# Fitting an antibody to the strands of DsrB

How do you cover a protein surface where oily side chains sit right beside negative charges? Hydrophobic groups gain from being buried, while carboxylates resist losing their water unless they find a partner. That is the problem posed by this mostly beta-strand site on Protein DsrB from Chimaeribacter.

Target sequence: MQVNDLVTVKTDGGPRREGVILAVEQFNEGVMYLVQLEDYPTGIWFFNEVDSLDGTFVEPRTPPSSS

Starting antibody Fv: VH: QVQLQQSGPELVRPGASVKMSCKASGYTFDYYFIHWVKQRPGQALEWIGMIFHYNGMTTLNQKFRGKATLNVDKSSNTAYMQLSSLTSEDSAVYYCARGNLGFDYWGQGTTLTVSS VL: DIQMTQSPASLSASVGETVTITCRASENINNYLTWYQQKQGKSPQLLVYNANNLAEGVPSRFSGSGSGTQFSLKINSLQPEDFGGYFCQHSLGSPKTFGGGTKLEVK

Predicted complex (target, then binder):
């Protein structure tokens, strides 16, 4: 996943939200993504930890087929 | 609104260590980095590193590995930076800052003077 | 590390003049270039993010432009409060690096 990719993000107890990746920071423990959401145009950081038991916070979103 | 309040000025001798703080308020999410920046007159600002408030994950500028140590205390919403083995080259103003598409919140700065 | 080269280092100008400050990145940073203003003895203040977006409350006489490796900050019709320091920063990965700064002084 890279900058400008369409994604969904895991929320705490709610449905996954749609967003766009604004930045990526690499760590040995996993990857941090800055994700733009409708109410956070400058983004919120999410962490995809390697081998997380809570699953993946940021996942690719395949948009519906055009037309 | 986000405010970053830094600890007061420090006057220390060479070889000592110092620990300075950056207390954040006005934000309800734990998912942000605190950045630390060094400013000396006549020199470019230097990014020291960043720490993720939620889990304490840290990235340091390689220039500051062994010099700076970053920590966070979630219960007090406070980030800390420790500088070790101080020399006159460490005399500077140190800022903490926060932001995603640029640092839009800065602390007031902590002046460190290392004097023999 | 990505190097940021900022010019000029100092600049003298009069109120009402238009000035341009530039930054060059040693590698492509897309549009992840930020401009700050810093008054003597004060914390930096965000002016422009993502190369050309004005931060909240920044007057429209400021504008940023550029992409890739070449970036500019333009200040139209200088006001007395615009004198001080300016510097750029890239935010494409780590380490973050800053330009060397520009001191804008009244002539």
């Amino acid at each position: 996943m890279q900058v400008n990719d369409l994604v969904t993000v895991k929320t705490d107890g709610g449905p996954r939200r749609e967003g766009v990746i604004l930045a990526v920071e690499q760590f040995n423990e996993g990857v941090m993504y800055l994700v733009q959401l409708e109410d956070y145009p400058t983004g919120i950081w999410f962490f995809n930890e390697v081998d997380s038991l809570d699953g993946t916070f940021v996942e690719p979103r395949t948009p519906p087929s055009s037309s | 609104q986000v405010q970053l309040q830094q600890s007061g000025p420090e006057l220390v001798r060479p070889g000592a260590s110092v620990k300075m703080s950056c207390k954040a308020s006005g934000y309800t999410f734990d998912y942000y980095f605190i950045h630390w920046v060094k400013q000396r007159p006549g020199q470019a600002l230097e990014w020291i590193g960043m720490i993720f408030h939620y889990n304490g994950m840290t990235t340091l500028n390689q220039k500051f590995r062994g010099k700076a140590t970053l920590n966070v205390d979630k219960s007090s919403n406070t980030a800390y930076m420790q500088l070790s083995s101080l020399t006159s080259e460490d005399s500077a103003v140190y800022y903490c800052a926060r932001g995603n598409l640029g640092f839009d919140y800065w602390g007031q700065g902590t002046t460190l003077t290392v004097s023999s | 590390d990505i190097q940021m080269t900022q010019s000029p280092a100092s600049l003298s100008a009069s109120v009402g003049e238009t000035v341009t400050i530039t930054c060059r990145a040693s590698e492509n940073i897309n549009n992840y270039l930020t401009w700050y203003q810093q008054k003597q003895g004060k914390s930096p203040q965000l002016l422009v993010y993502n190369a050309n977006n004005l931060a909240e409350g920044v007057p429209s006489r400021f504008s940023g432009s550029g992409s890739g490796t070449q970036f500019s900050l333009k200040i139209n019709s200088l006001q007395p409060e615009d004198f001080g320091g300016y510097f750029c920063q890239h935010s494409l990965g780590s380490p973050k690096t800053f330009g060397g700064g520009t001191k804008l002084e009244v002539k």

Every structure and binding effect here is computed by a model rather than measured. Numbering runs sequentially along each chain, not by an antibody scheme, and binder residues are marked heavy or light. The starting design is the first running best.

## Heavy Leu101His

Heavy Leu101, in CDR-H3, rests against target Leu22 and Leu34. What does histidine do here?

Prediction: The edit is harmful, by the model, and is dropped. No reliable pose emerges, but a polar ring probably makes a poor partner for two leucines.

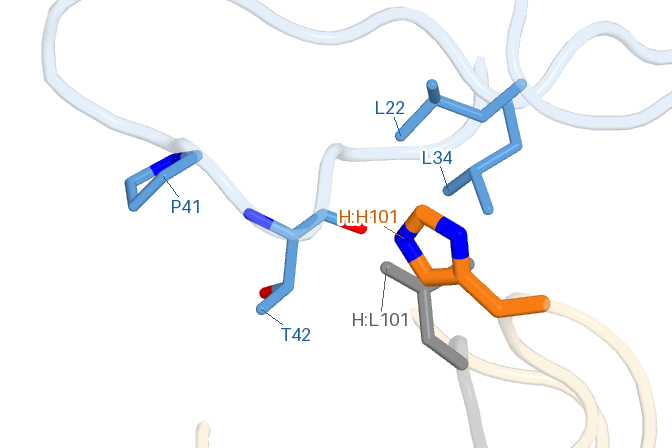
Heavy Leu101His, with the old side chain gray, the new one orange, and target Leu22, Leu34, Pro41 and Thr42 blue. Only one of the repeated predictions is pictured each time, with dashes for its possible hydrogen bonds; a bond that most other predictions lack is treated as absent in the text.

## Light Ser94Asn

Light Ser94, in CDR-L3, only grazes target Glu25. Does an amide change things?

Prediction: The edit is expected to be neutral, so serine stays. Asparagine brushes target Glu25 and Gln26, apparently too lightly to matter.

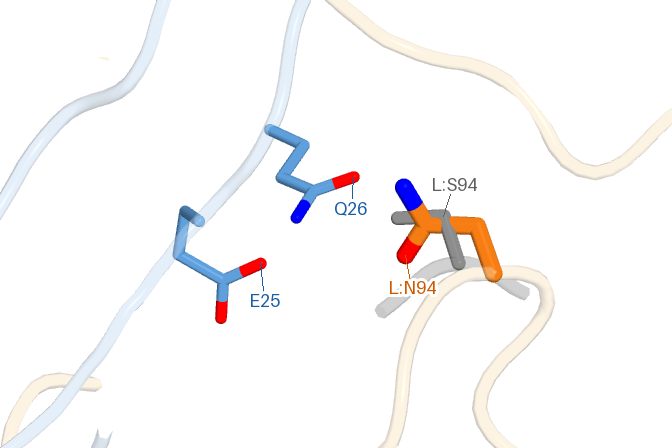
Light Ser94Asn near target Glu25 and Gln26, with the old binder overlaid on the new pose.

## Heavy Met57Leu and light Tyr32Gln

Heavy Met57, in CDR-H2, lies against target Phe27, Glu29 and Phe47, while light Tyr32, in CDR-L1, meets target Val3. How do leucine and glutamine compare?

Prediction: This design is predicted to bind more tightly and becomes the running best. Leucine keeps the same partners, glutamine skims target Val3 and Leu22, and heavy Asn100 loses a hydrogen bond to the target Thr42 backbone. The less flexible leucine may suit the aromatic patch, but either edit could be responsible.

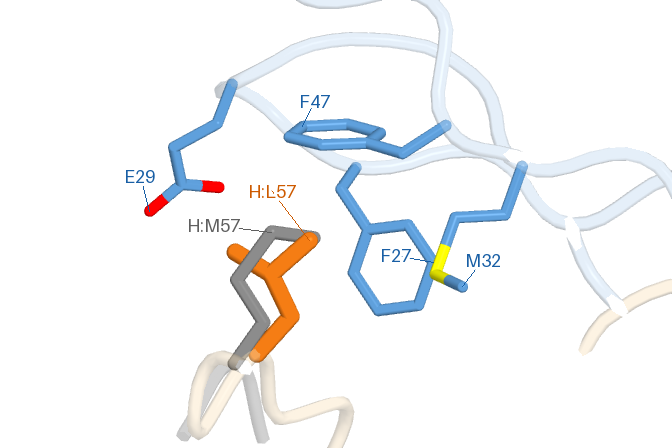
Heavy Met57Leu among target Phe27, Glu29, Met32 and Phe47.

## Heavy Tyr54Phe

Heavy Tyr54, in CDR-H2, has no consistent contact with the target. What if it loses its hydroxyl?

Prediction: Modelled binding is about the same, and tyrosine remains. Phenylalanine finds no lasting partner either.

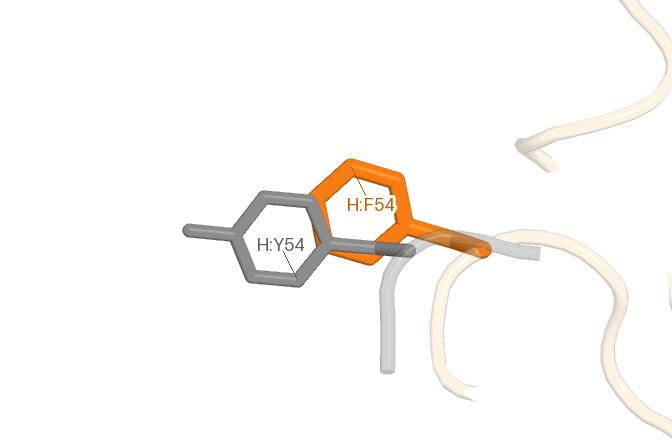
Heavy Tyr54Phe, with no target residue near enough to draw.

## Heavy Leu57Asp and Thr59Gly

Heavy Leu57 covers target Phe27, Glu29 and Phe47, and nearby heavy Thr59 brushes target Gln26 and Phe27. What happens with aspartate and glycine?

Prediction: The design is far less likely to bind, by the model, and is discarded. It cannot be placed with confidence. A carboxylate facing aromatic rings and a glutamate is plausibly costly, and glycine may also loosen the loop.

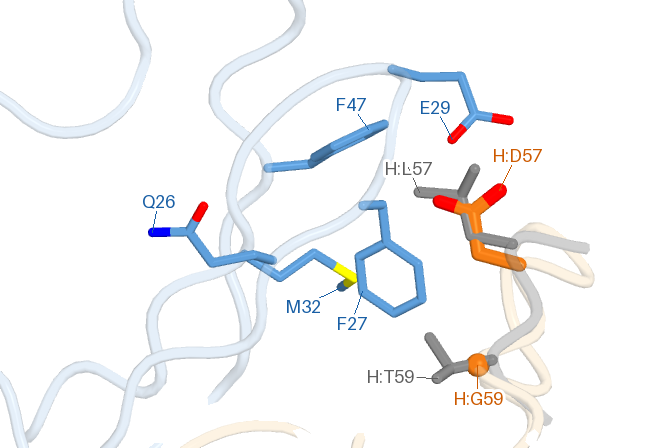
Heavy Leu57Asp and Thr59Gly with target Gln26, Phe27, Glu29 and Phe47.

## Heavy Phe33Tyr and Leu57Ile

Heavy Phe33, in CDR-H1, contacts target Phe27, Met32 and Trp45, and heavy Leu57 shares target Phe27. How do an added hydroxyl and a shifted branch fare?

Prediction: Together they are predicted to be deleterious, and neither is kept. Isoleucine retains leucine's partners, but tyrosine loses target Phe27, and heavy Met50 parts from target Glu25. The hydroxyl may disturb the packing, though its effect is not isolated.

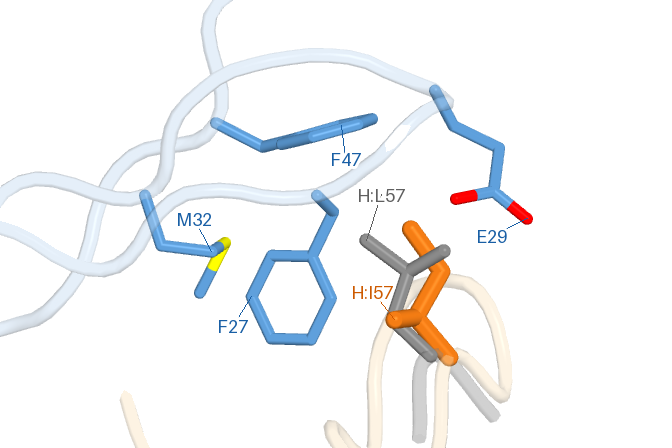
Heavy Leu57Ile beside target Phe27, Glu29, Met32 and Phe47.

## Light Ser94Thr

Light Ser94 sits just within reach of target Glu25. Does an extra methyl group register?

Prediction: The model finds it harmless but no improvement, leaving the running best unchanged. Threonine makes the same glancing contact.

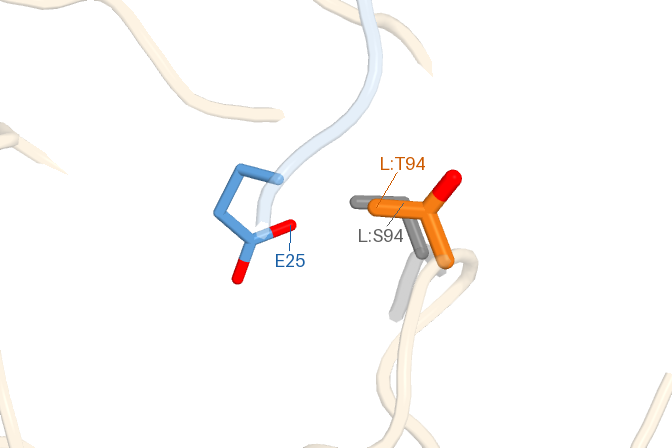
Light Ser94Thr next to target Glu25.

## Heavy Asn55Arg

Heavy Asn55, in CDR-H2, makes faint contact with target Phe47. What does a long, positive side chain do?

Prediction: Arginine is predicted to be beneficial and joins the running best. It forms a salt bridge with target Glu49, while heavy Tyr31 settles against target Tyr40 and heavy Tyr54 against target Phe47. Charge pairing probably drives the gain, perhaps by seating the neighbouring rings too.

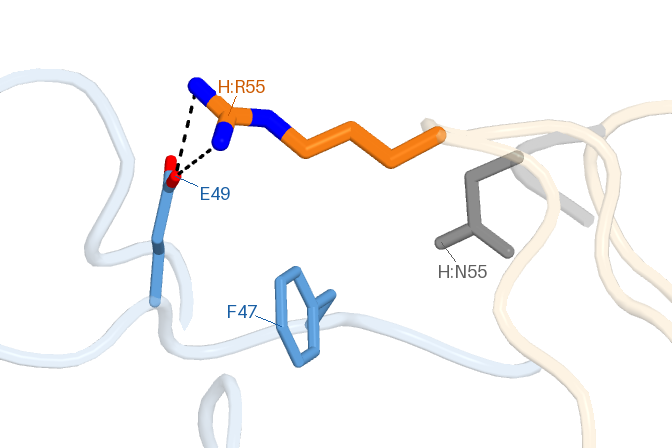
Heavy Asn55Arg with target Phe47 and Glu49.

## Heavy Arg55Tyr

Heavy Arg55 now pairs with target Glu49. How does an aromatic ring compare?

Prediction: The design is expected to bind more weakly, so arginine stays. Tyrosine lies against target Met32 and Phe47, but the salt bridge goes, and heavy Tyr31 loses target Tyr40, Ile44 and Trp45. New contacts elsewhere, including a hydrogen bond from light Gln32 to the target Leu22 backbone, apparently cannot compensate.

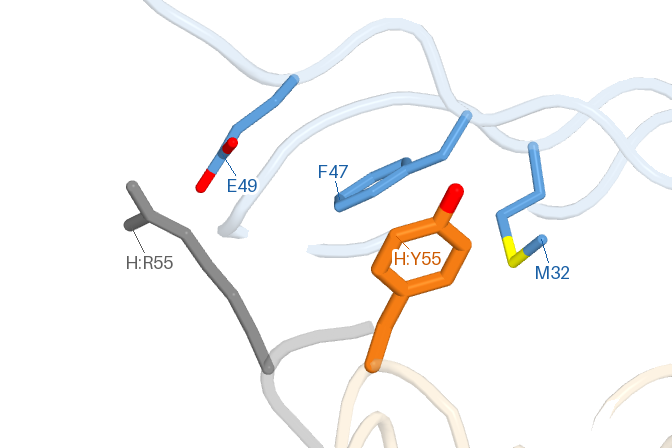
Heavy Arg55Tyr with target Met32, Phe47 and Glu49.

## Light Ser94Glu

Light Ser94 still skims target Glu25. What if it becomes a glutamate too?

Prediction: The computed effect is neutral, and serine is retained. Like charges end up close together, but water may screen them at this edge of the interface.

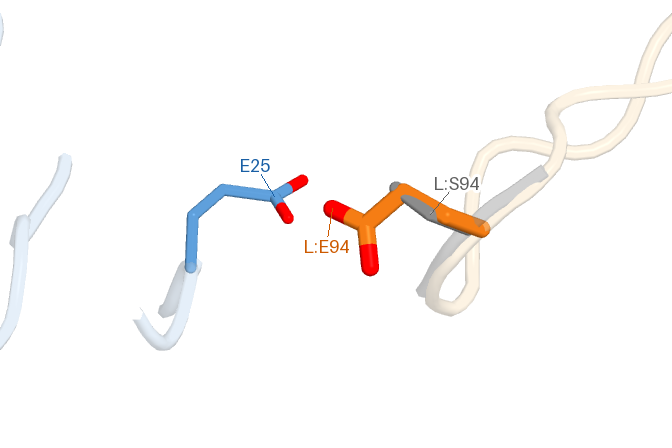
Light Ser94Glu beside target Glu25.

## Heavy Phe33Leu and Asn100Thr

Heavy Phe33 touches target Phe27, Met32 and Trp45. In the running best, heavy Asn100 of CDR-H3 meets target Leu34 and hydrogen-bonds to the backbone of target Thr42 and Gly43. What follows from two smaller side chains?

Prediction: The pair is helpful, by the model, and is carried forward. Leucine keeps only target Trp45 and threonine only target Leu34, while heavy Met50 and Thr59 gain contact with target Phe27. Trimming may let the neighbours settle closer, though neither edit can be credited alone.

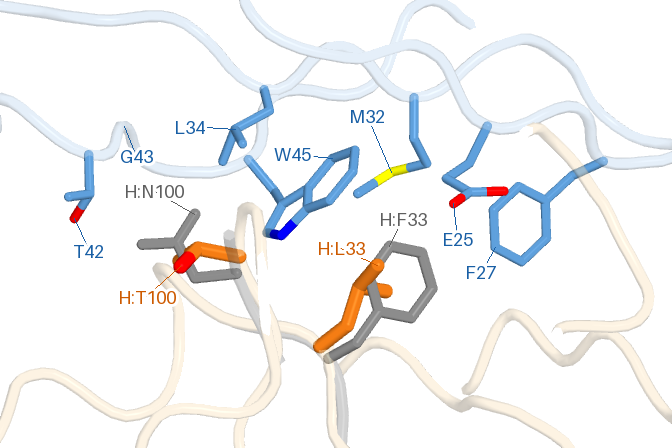
Heavy Phe33Leu and Asn100Thr with target Phe27, Met32, Leu34, Thr42, Gly43 and Trp45.

## Heavy Leu33Trp and Phe52Ala

Heavy Leu33 leans on target Trp45, and heavy Phe52, in CDR-H2, on target Met32 and Trp45. What if bulk moves from one position to the other?

Prediction: Much weaker binding is predicted, and both edits are dropped. Tryptophan reaches target Glu25, Phe27, Met32 and Trp45, but alanine hardly meets target Met32. Heavy Met50 and Thr59 lose target Phe27, and the heavy Gly99 backbone loses its hydrogen bond to target Trp45. Crowding, a cavity or both could be responsible.

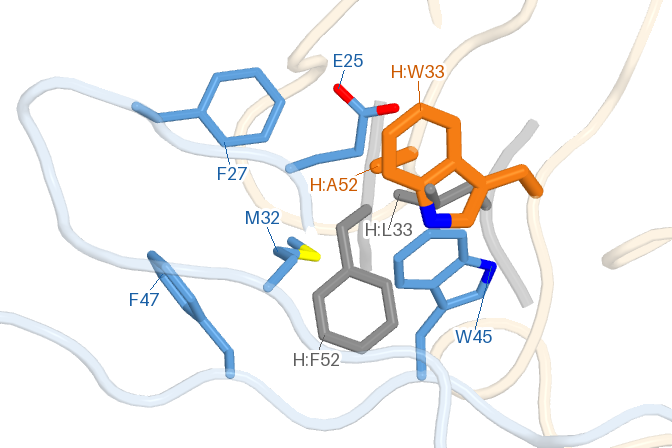
Heavy Leu33Trp and Phe52Ala with target Glu25, Phe27, Met32 and Trp45.

## Heavy Tyr54Phe in a new setting

Heavy Tyr54 now rests on target Phe47. Does its hydroxyl matter here?

Prediction: Removing it is predicted to be neutral, so tyrosine stays. Phenylalanine keeps the contact, suggesting that the ring suffices, although heavy Thr59 slips off target Phe27.

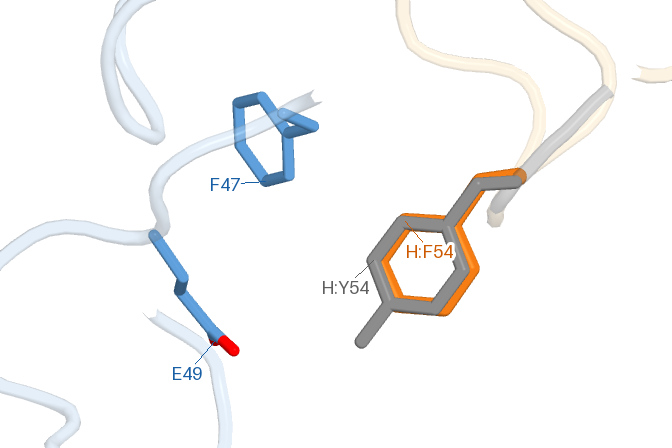
Heavy Tyr54Phe near target Phe47 and Glu49.

## Heavy Tyr31Pro and Tyr32Arg

Both of these CDR-H1 tyrosines contact target Ile44. Heavy Tyr31 also meets target Tyr40 and shares a backbone-to-backbone hydrogen bond with target Trp45. How do proline and arginine fare?

Prediction: The model rates the pair strongly deleterious, and the running best stands. Neither new residue holds a contact, and heavy Tyr54, Gly99 and Thr100 lose theirs despite gains at heavy Leu33 and Phe52. Proline may distort the backbone pairing, on top of the loss of both rings.

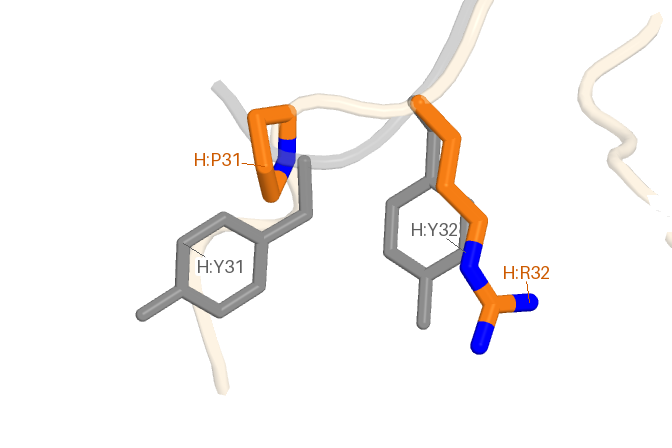
Heavy Tyr31Pro and Tyr32Arg, with the old binder overlaid on the new pose and no target residue near enough to draw.

## Heavy Tyr31Gln and Thr59Val

Heavy Tyr31 spans target Tyr40 and Ile44, while heavy Thr59 touches target Phe27. What do glutamine and valine bring?

Prediction: This design is less likely to bind, by the model, and is set aside. Valine keeps target Phe27. Glutamine keeps target Ile44 and the backbone bond but loses target Tyr40, and heavy Phe52 loses target Trp45. Reduced aromatic packing is a plausible cause, though the edits are not separated.

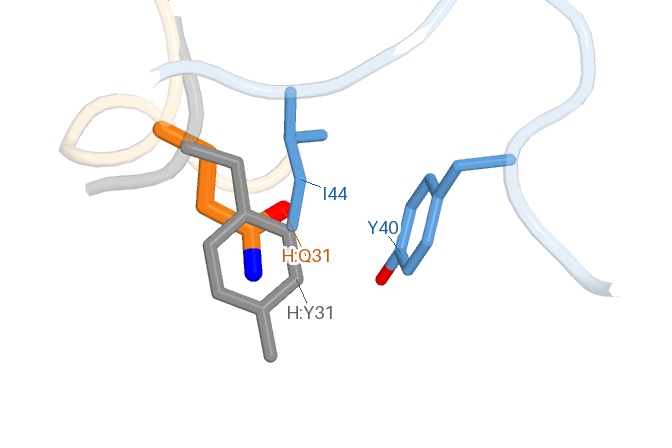
Heavy Tyr31Gln with target Tyr40 and Ile44.

## Heavy Arg55Asp

Heavy Arg55 bridges to target Glu49. What does reversing its charge do?

Prediction: The reversal is predicted to be harmful and is not kept. Aspartate finds no stable partner, heavy Phe52 loses target Trp45, and heavy Thr59 loses target Phe27. As with asparagine and tyrosine, the missing positive charge is the likely shortfall.

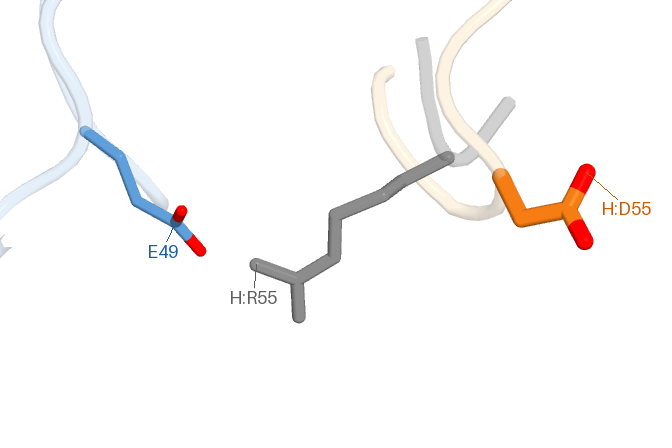
Heavy Arg55Asp near target Glu49.

## Heavy Thr59Tyr and Thr100Tyr

Heavy Thr59 sits against target Phe27, and heavy Thr100 against target Leu34. What happens when both become tyrosine?

Prediction: The design is expected to bind far more weakly, so both threonines remain. Heavy Tyr59 keeps target Phe27, and heavy Tyr100 contacts target Ala23, Glu25, Leu34 and Trp45, hydrogen-bonding to the glutamate. Heavy Tyr32, however, loses target Ile44. The contacts alone hardly explain so large a drop, though the bulk may shift the fit.

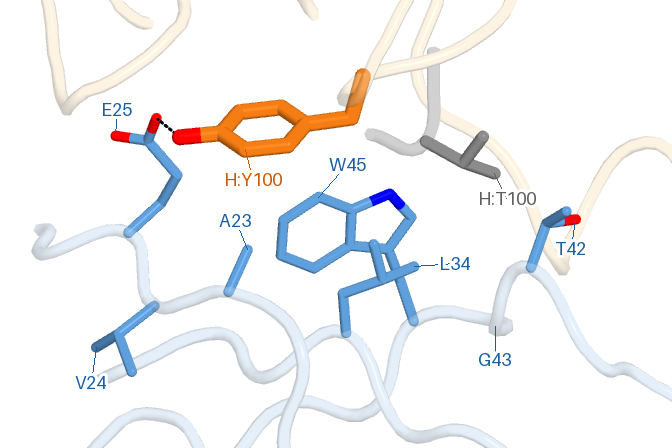
Heavy Thr100Tyr among target Ala23, Glu25, Leu34 and Trp45.

## The resulting design

The overall best carries heavy Phe33Leu, Asn55Arg, Met57Leu and Asn100Thr, plus light Tyr32Gln. By the model, it is far more likely to bind than the start, and its predicted interface is moderately confident.

Final sequence: VH: QVQLQQSGPELVRPGASVKMSCKASGYTFDYYLIHWVKQRPGQALEWIGMIFHYRGLTTLNQKFRGKATLNVDKSSNTAYMQLSSLTSEDSAVYYCARGTLGFDYWGQGTTLTVSS VL: DIQMTQSPASLSASVGETVTITCRASENINNQLTWYQQKQGKSPQLLVYNANNLAEGVPSRFSGSGSGTQFSLKINSLQPEDFGGYFCQHSLGSPKTFGGGTKLEVK

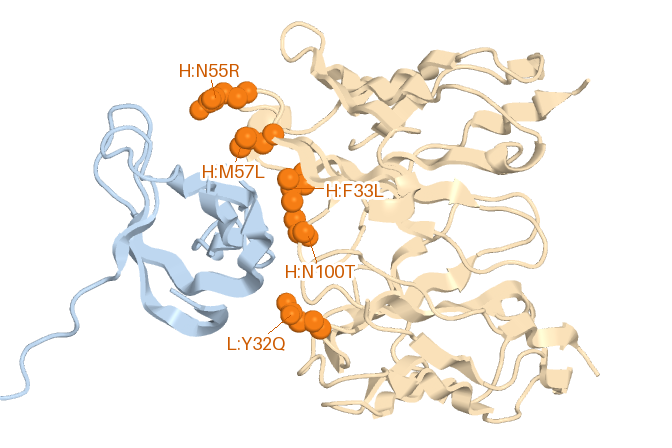
The final complex, with the target pale blue, the binder pale orange and side chains changed from the start as orange spheres.

## What DsrB wants from a binder

The predictions favor a largely hydrophobic surface built from the heavy chain. Aromatic rings at heavy 31 and 32 cover target Tyr40 and Ile44, and those at heavy 52 and 54 cover target Met32, Trp45 and Phe47. Leucines at heavy 33, 57 and 101 meet target Trp45, Phe27 and Leu22, respectively. Heavy Met50 and compact threonines at heavy 59 and 100 complete the packing, and the backbones of heavy Tyr31 and Gly99 hydrogen-bond to target Trp45.

For the target's acids, the clearest predicted preference is arginine at heavy 55, opposite target Glu49. Light Lys96, never edited, pairs with target Glu25. Light 94 tolerates every substitution tried, and heavy 54 does not need its hydroxyl.

The predictions disfavor histidine at heavy 101 and replacing heavy Arg55. Paired edits also caution against removing the rings at heavy 31, 32 and 52, placing an acid at heavy 57, or adding bulk at heavy 33, 59 and 100. A side chain that touches more of the target can still belong to a design with weaker predicted binding, so judge each edit by the fit of the whole interface.